# Nanobody substitutions at the interface with elongation factor P

Target, elongation factor P from Alphaproteobacteria: MTRALFLLAGLAACAPAQPIKPVPGGEIGVLQQGFYVCELPGDATGPAGIRQDAQDFSVHNGSRYSTSEGRGTYLLTGDFVVMTSGPKKGQQFRQLSNNFLRELNANGKETDLRCVRRVQNNR

Starting nanobody, numbered sequentially along the chain: QWQLVESGGGLVQAGGSLRLSCTASGFTFSSAITGWYRQTAGNEREWVAFITEDDDIVYADSVKGRFTISRDNAKNTVYLQMNSLKPEDTAVYYCAAFDFKRKRSSWGQGTPVTVSS

Computed backbone of the complex, before any changes:
């Protein structure tokens, strides 16, 4: 007697082992802590990049960042970063690797700006 | 258990307005970064607006000036007021919340919005 009613309510309960739906915004993550040095490309013939000191920032614990202008928060989901508060609010990046961020414009397209975590020899 | 329930989606003509709501249970929005993403068919999700636990607000450029996010802590609810809607705003809208102290996130099931020309 209970089977028929459970089938009407239990269609969801009968779901087989299905692939987990991807999270719409991707998994939450954290950027590697440290100082990120930002540059535009140099001369087309290959010199070092052109420093953008005003774009530099430090990443801290708890999904926070700072610049010389103040502090803020960021949100990393999958490989996508948005600065959610502070001096860089609204700025967006794609995380290319643990140490590399590429800026995105408002349309989600990559710009020429790269911000790369400075590697230090245990200092 | 963290749960988010969205409502307010539907069909609307271009130039119209909709108000989306997202109510949380099992946690409070005052301790989380909360906001909205949207996803068009076959495309990646894009963020729309966020409000932080300190009430800082950020909008995607595509919606700035047309959409307004707000939070009512007494109702544990976040709203997205969408004005001057365009056909390109057609998407499934997802509410999301992120609590970095507890390292937890939650996503709603999505509410579809269709803007007809």
């Amino acid at each position: 007697m209970t089977r028929a009613l459970f089938l009407l309510a239990g269609l969801a309960a009968c779901a087989p082992a299905q692939p987990i739906k991807p999270v719409p915004g991707g998994e939450i993550g954290v950027l590697q802590q440290g100082f990120y040095v930002c540059e535009l490309p140099g001369d087309a013939t290959g010199p070092a990049g052109i420093r953008q000191d005003a774009q530099d920032f430090s990443v801290h614990n708890g999904s926070r960042y700072s610049t010389s202008e103040g502090r803020g928060t960021y949100l990393l989901t999958g490989d996508f970063v948005v600065m959610t508060s502070g001096p860089k609010k609204g700025q967006q990046f794609r995380q290319l690797s643990n140490n590399f961020l590429r800026e995105l414009n408002a349309n989600g397209k990559e710009t020429d700006l790269r911000c790369v975590r400075r590697v230090q020899n245990n200092r | 258990q963290w749960q988010l329930v969205e409502s307010g989606g539907g069909l609307v003509q271009a130039g119209g307005s909709l108000r989306l709501s997202c109510t949380a249970s099992g946690f409070t929005f005052s301790s989380a970064i909360t906001g909205w993403y949207r996803q068009t068919a076959g495309n990646e999700r894009e963020w729309v607006a966020f409000i932080t636990e300190d009430d800082d607000i950020v909008y995607a450029d595509s919606v700035k000036g047309r959409f307004t996010i707000s939070r009512d802590n007494a109702k544990n609810t976040v709203y997205l007021q969408m004005n001057s809607l365009k056909p390109e705003d057609t998407a499934v809208y997802y509410c999301a919340a992120f609590d970095f102290k507890r390292k937890r996130s939650s996503w709603g099931q999505g509410t579809p919005v269709t803007v007809s020309s």

All structures and binding effects described here are computational predictions, and none has been measured experimentally.

## CDR2 and CDR3 contacts

The first round makes I57T in CDR2, and predicted binding is stronger. Both isoleucine and threonine form a backbone hydrogen bond with target Lys89, so the contacts do not explain the gain. Thr57 is carried forward.

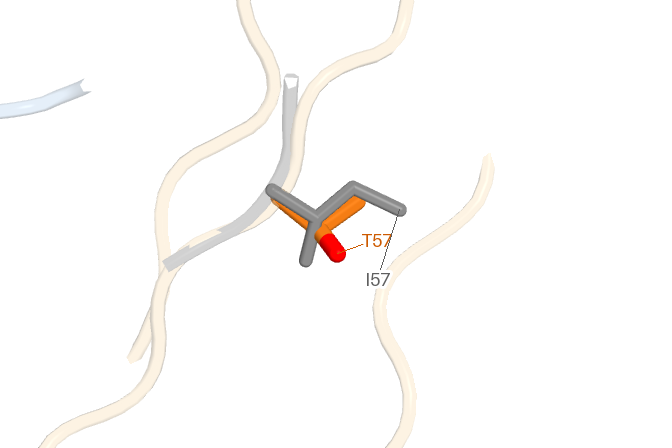
I57T with the old binder laid onto the new pose, the old side chain gray and the new one orange; target residues, blue in close-ups, are too distant to appear here. Dashes in these pictures mark polar contacts in a single prediction; the text goes by what most predictions agree on, which may be fewer bonds.

With F100H in CDR3, predicted affinity rises. In the best design so far, Phe100 rests against target Ser63, whereas histidine meets both Ser63 and Gly62. A smaller, more polar ring may suit this glycine and serine patch better than a phenyl group does. His100 is kept.

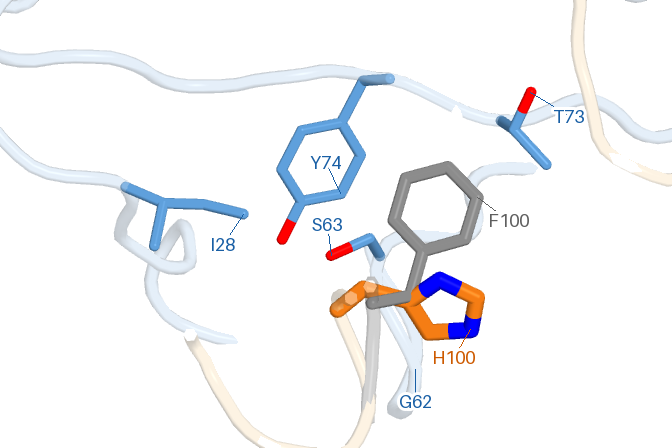
F100H beside target Ile28, Gly62, Ser63, Thr73 and Tyr74.

T52I, in CDR2, gives a poorer predicted binder. Isoleucine retains threonine's contact with target Thr84 and also reaches Lys89, but the nanobody shifts. Binder Ile33 and Tyr37 gain contacts with target Thr84 and Thr77, respectively, while framework Trp47 loses target Val82 and Gln92, including its hydrogen bond to the latter. That loss probably outweighs the additions, and Thr52 stays.

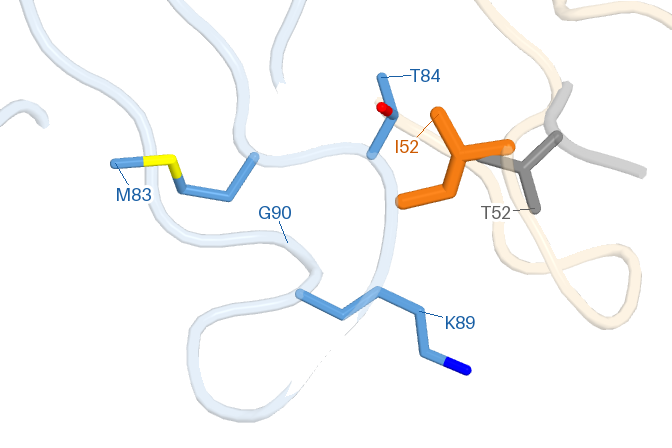
T52I with target Met83, Thr84, Lys89 and Gly90, the old binder laid onto the new pose.

The next round places V58D in CDR2, and predicted affinity falls sharply. Val58 lies against target Thr84 and Lys89, while the aspartate variant cannot be placed reliably on the target. Despite the nearby lysine, the site seems to need nonpolar packing, and partly burying a carboxylate would be costly. Val58 is retained.

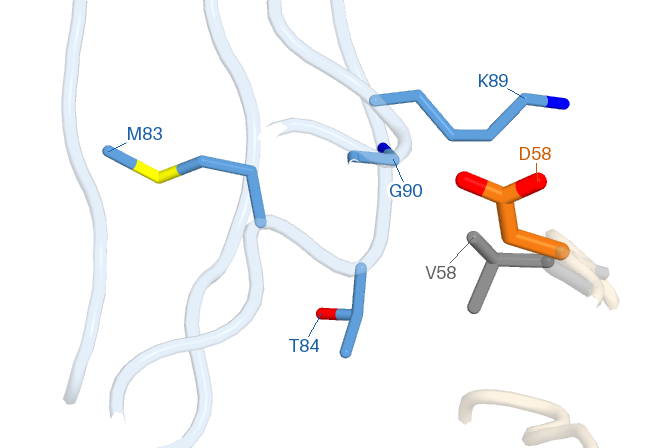
V58D laid onto the earlier design's pose, with target Met83, Thr84, Lys89 and Gly90.

K103L and S105F enter CDR3 together, and the modelled interface deteriorates greatly. Lys103 only grazes target Ile28 and Val30, and Ser105 has no consistent partner. In the variant, Leu103 meets target Val30 and Phe105 meets Ile28, but the nanobody moves. Its Phe50, Thr52 and Phe98 lose target Val82, Thr84 and Thr77, respectively, and its Lys101 approaches the similarly charged target Arg64. This round cannot separate the two substitutions, and the pair is dropped.

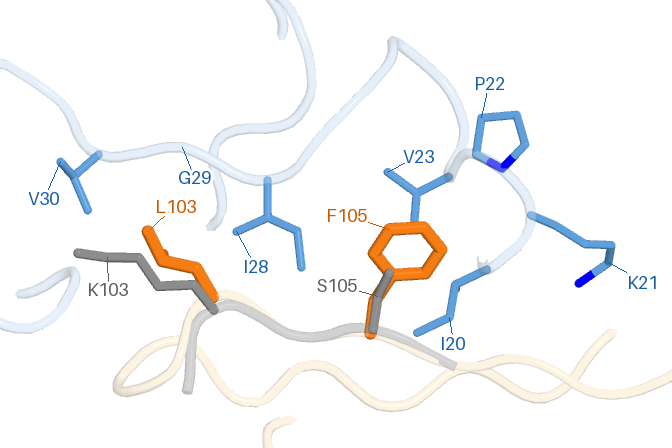
K103L and S105F with target Ile20, Lys21, Pro22, Val23, Ile28, Gly29 and Val30.

Combining T57V in CDR2 with S105F in CDR3 yields a far poorer predicted binder. Beforehand, Thr57 has its backbone hydrogen bond to target Lys89 and Ser105 makes no lasting contact. Afterwards, the complex is too uncertain for contacts to be read, and neither substitution can be singled out from this result. Neither is kept.

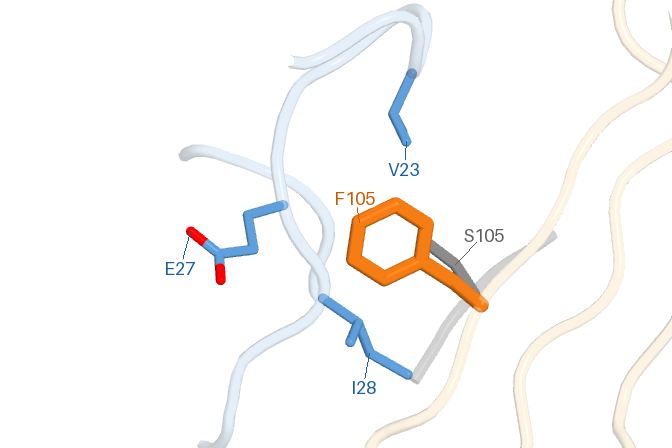
S105F laid onto the earlier design's pose, with target Val23, Glu27 and Ile28.

When T57D is made alone, predicted binding is weaker. Aspartate preserves the backbone hydrogen bond with target Lys89 but gains no salt bridge to it, and framework Tyr37 picks up target Pro24. These contacts do not account for the decline, although an uncompensated charge is one possible cause. Thr57 remains.

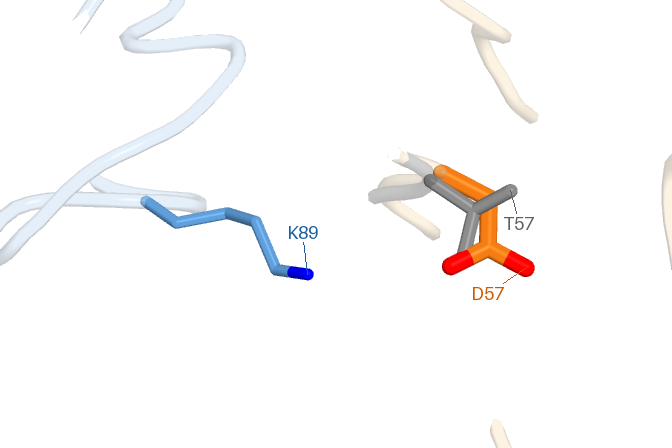
T57D beside target Lys89.

V58N returns to the neighbouring CDR2 position, and predicted binding is much weaker. Valine's packing against target Thr84 and Lys89 gives way to a complex with no dependable orientation. Because asparagine is neutral, charge alone is unlikely to explain the aspartate result. Both outcomes suggest a need for valine's branched, nonpolar surface, and Val58 stays.

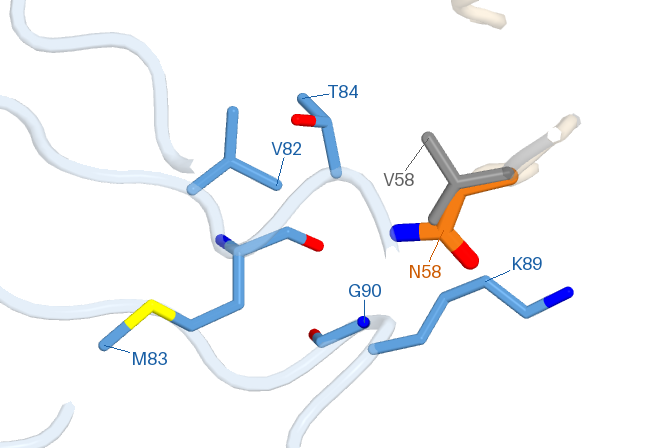
V58N laid onto the earlier design's pose, with target Val82, Met83, Thr84, Lys89 and Gly90.

## The margins of the interface

In CDR1, I33M makes the nanobody a poorer predicted binder. Ile33 just brushes target Tyr74 and Thr84, whereas methionine settles against Leu75 and Thr84. Framework Arg45 also gains target Val23. The added contact brings no benefit, perhaps because confining a long, flexible side chain has its own cost. The substitution is discarded.

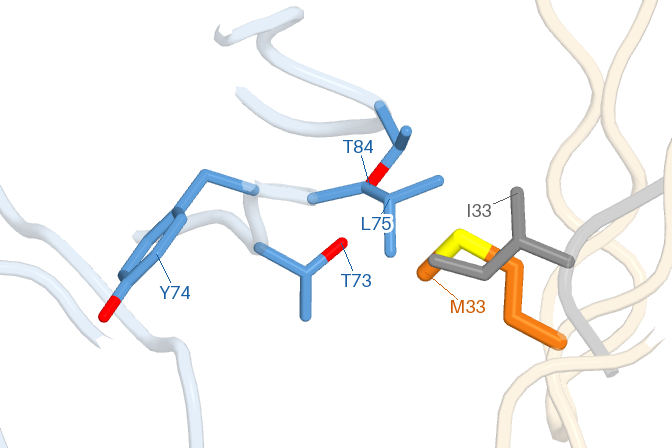
I33M with target Thr73, Tyr74, Leu75 and Thr84.

With S105F alone in CDR3, predicted affinity falls steeply. Serine has no regular contact with the target, yet its replacement leaves the nanobody without a well-defined binding position. The large ring may not fit beside the target loop around Ile28. S105F is thus sufficient for a large loss and probably explains much of the decline in both pairs containing it. Ser105 is retained.

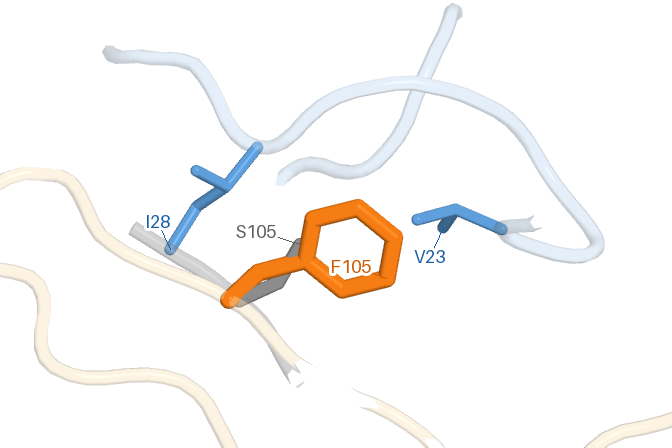
S105F laid onto the earlier design's pose, with target Val23 and Ile28.

With K103L alone in CDR3, the modelled interface improves. Where lysine only skims target Ile28 and Val30, leucine sits against Ile28 and Gly29. An uncharged aliphatic side chain plausibly matches this nonpolar stretch of loop, a benefit apparently masked earlier by Phe105. Leu103 joins Thr57 and His100 in the best design so far.

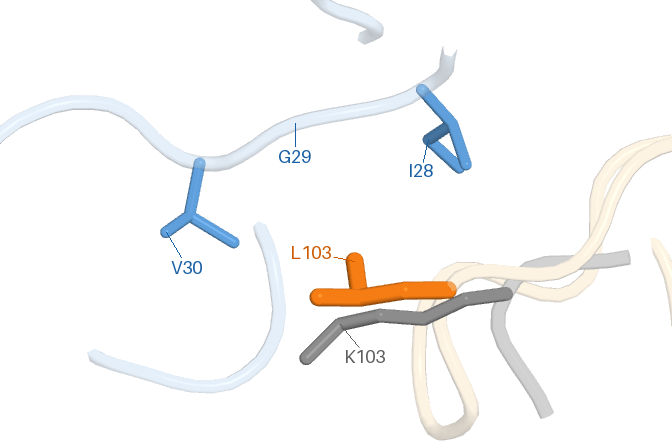
K103L with target Ile28, Gly29 and Val30.

D55G, in CDR2, leaves predicted affinity essentially unchanged. Neither aspartate nor glycine engages the target consistently, which fits the neutral result. Elsewhere, binder Arg45 and Trp107 gain target Pro24, binder His100 forms a hydrogen bond with target Ser63, and binder Leu103 loses target Gly29. The design keeps Asp55.

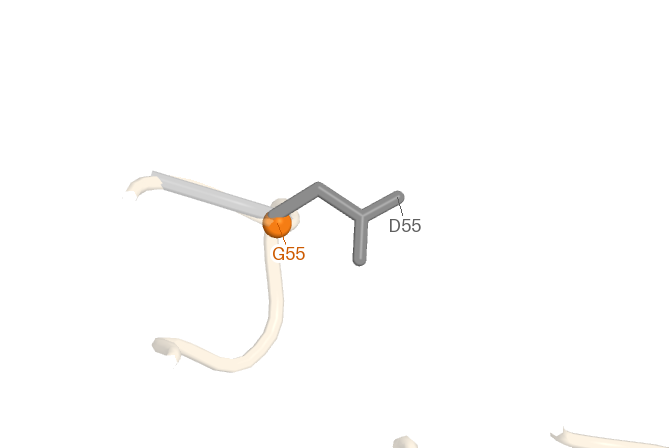
D55G, with no target residue near enough to be drawn.

## CDR positions around the target strands

F98Y adds a hydroxyl to a CDR3 ring, and predicted binding is weaker. Phe98 spans target Ile28 and the strand residues Leu75 and Thr77. Tyrosine keeps Ile28 and Leu75 but exchanges Thr77 for Val30, Gly62 and Ser63 as the nanobody repositions. New contacts include a salt bridge from binder Asp56 to target Lys89, but binder Leu103 loses target Ile28 and Gly29. The hydroxyl may be hard to accommodate in the original, largely nonpolar site. Phe98 stays.

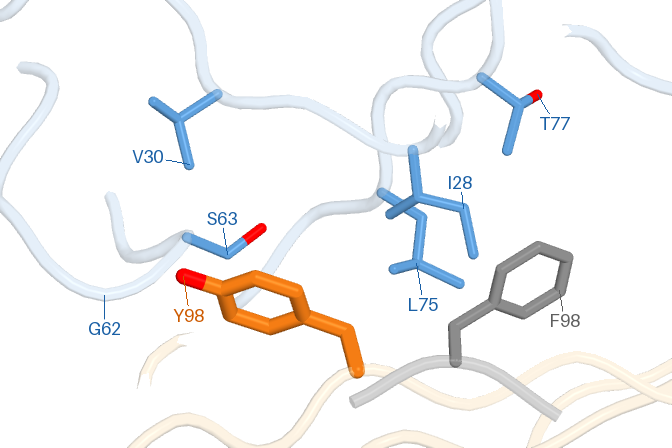
F98Y with target Ile28, Val30, Gly62, Ser63, Leu75 and Thr77.

The next round pairs I33T in CDR1 with H100L in CDR3, and the result is a better predicted binder. Ile33 lightly touches target Leu75 and Thr84, while Thr33 has no persistent contact. Leu100 keeps histidine's contact with target Ser63 and trades Gly62 for Ile28, and binder Leu103 moves from target Gly29 to Val30. The leucines may form a more continuous hydrophobic surface around target Ile28, but neither substitution is tested alone, so the gain belongs to the pair. Both are carried forward.

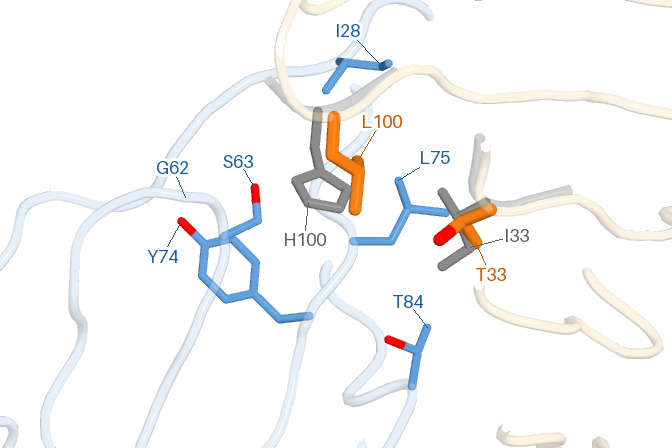
I33T and H100L with target Ile28, Gly62, Ser63, Tyr74, Leu75 and Thr84.

T57I restores the starting CDR2 residue, and predicted binding is about the same. The backbone hydrogen bond with target Lys89 again persists. Threonine's earlier advantage therefore seems to depend on the surrounding sequence, though Thr57 remains in the best design so far.

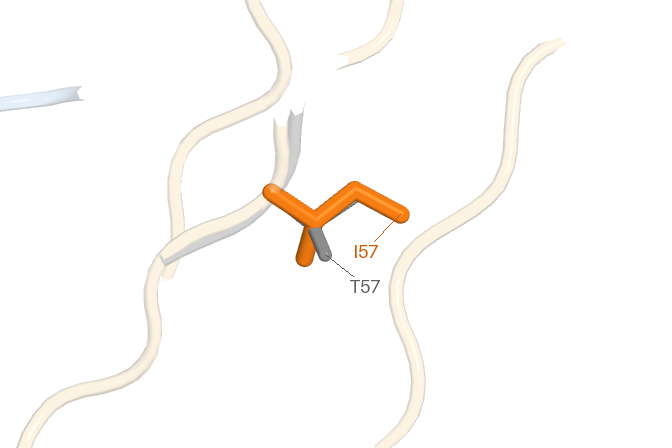
T57I, with no target residue close enough to be shown.

With D56F in CDR2, the modelled interface deteriorates severely. Asp56 lies against target Ser85, whereas phenylalanine meets Gly90 in a displaced complex. Binder Tyr37, Trp47 and Phe50 all gain target Thr77, but Trp47 loses target Val82 and both its packing and its hydrogen bond with Gln92. As with T52I, a larger hydrophobic side chain in CDR2 appears to unseat this framework contact. Asp56 is retained.

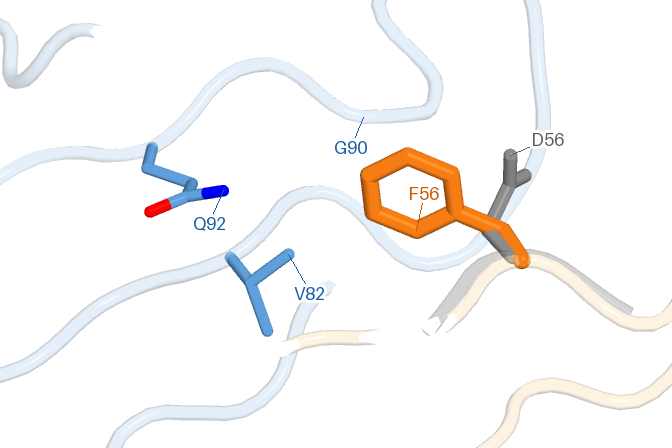
D56F with target Val82, Gly90 and Gln92, the old binder laid onto the new pose.

## The interface as a whole

The best design overall carries I33T, I57T, F100L and K103L, and is a far better predicted binder than the starting nanobody.

Its sequence is: QWQLVESGGGLVQAGGSLRLSCTASGFTFSSATTGWYRQTAGNEREWVAFITEDDDTVYADSVKGRFTISRDNAKNTVYLQMNSLKPEDTAVYYCAAFDLKRLRSSWGQGTPVTVSS

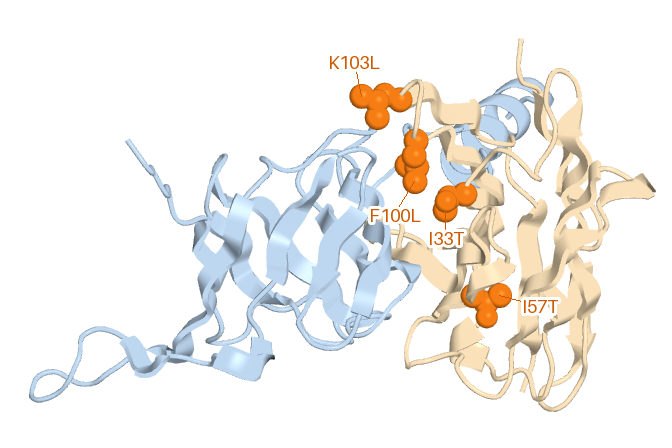
The whole final complex, with the target pale blue, the binder pale orange and the side chains that differ from the start as orange spheres.

The predictions favor a binder that covers the target's strands with aromatic side chains. Binder Trp47 lies over target Phe80, Val82 and Gln92 and hydrogen bonds to Gln92, while binder Phe50 covers target Leu75, Val82 and Thr84. Neither position is varied, so their importance is inferred from contacts. Binder Phe98 links target Leu75 and Thr77 to the loop at Ile28, and fares better than tyrosine. At that loop, aliphatic side chains are favored: binder Leu103 helps by itself, and Leu100 is supported in combination with Thr33. Framework Asp61 and Trp107 extend the interface to target Ala106 and Pro22, respectively.

In CDR2, the predictions favor compact residues: Thr52 against target Thr84, Asp56 against target Ser85, and a nonpolar Val58 against target Thr84 and Lys89. Binder position 57 holds a backbone hydrogen bond and accepts threonine or isoleucine in the final design, while position 55 tolerates glycine.

The substitutions to avoid in the binder are aspartate or asparagine at 58 and phenylalanine at 56 or 105, followed by isoleucine at 52, aspartate at 57, methionine at 33 and tyrosine at 98. Added contacts alone are a poor guide, since every variant that gains them while shifting the nanobody is a poorer predicted binder. The predictions instead favor side chains that fit the target in the existing orientation.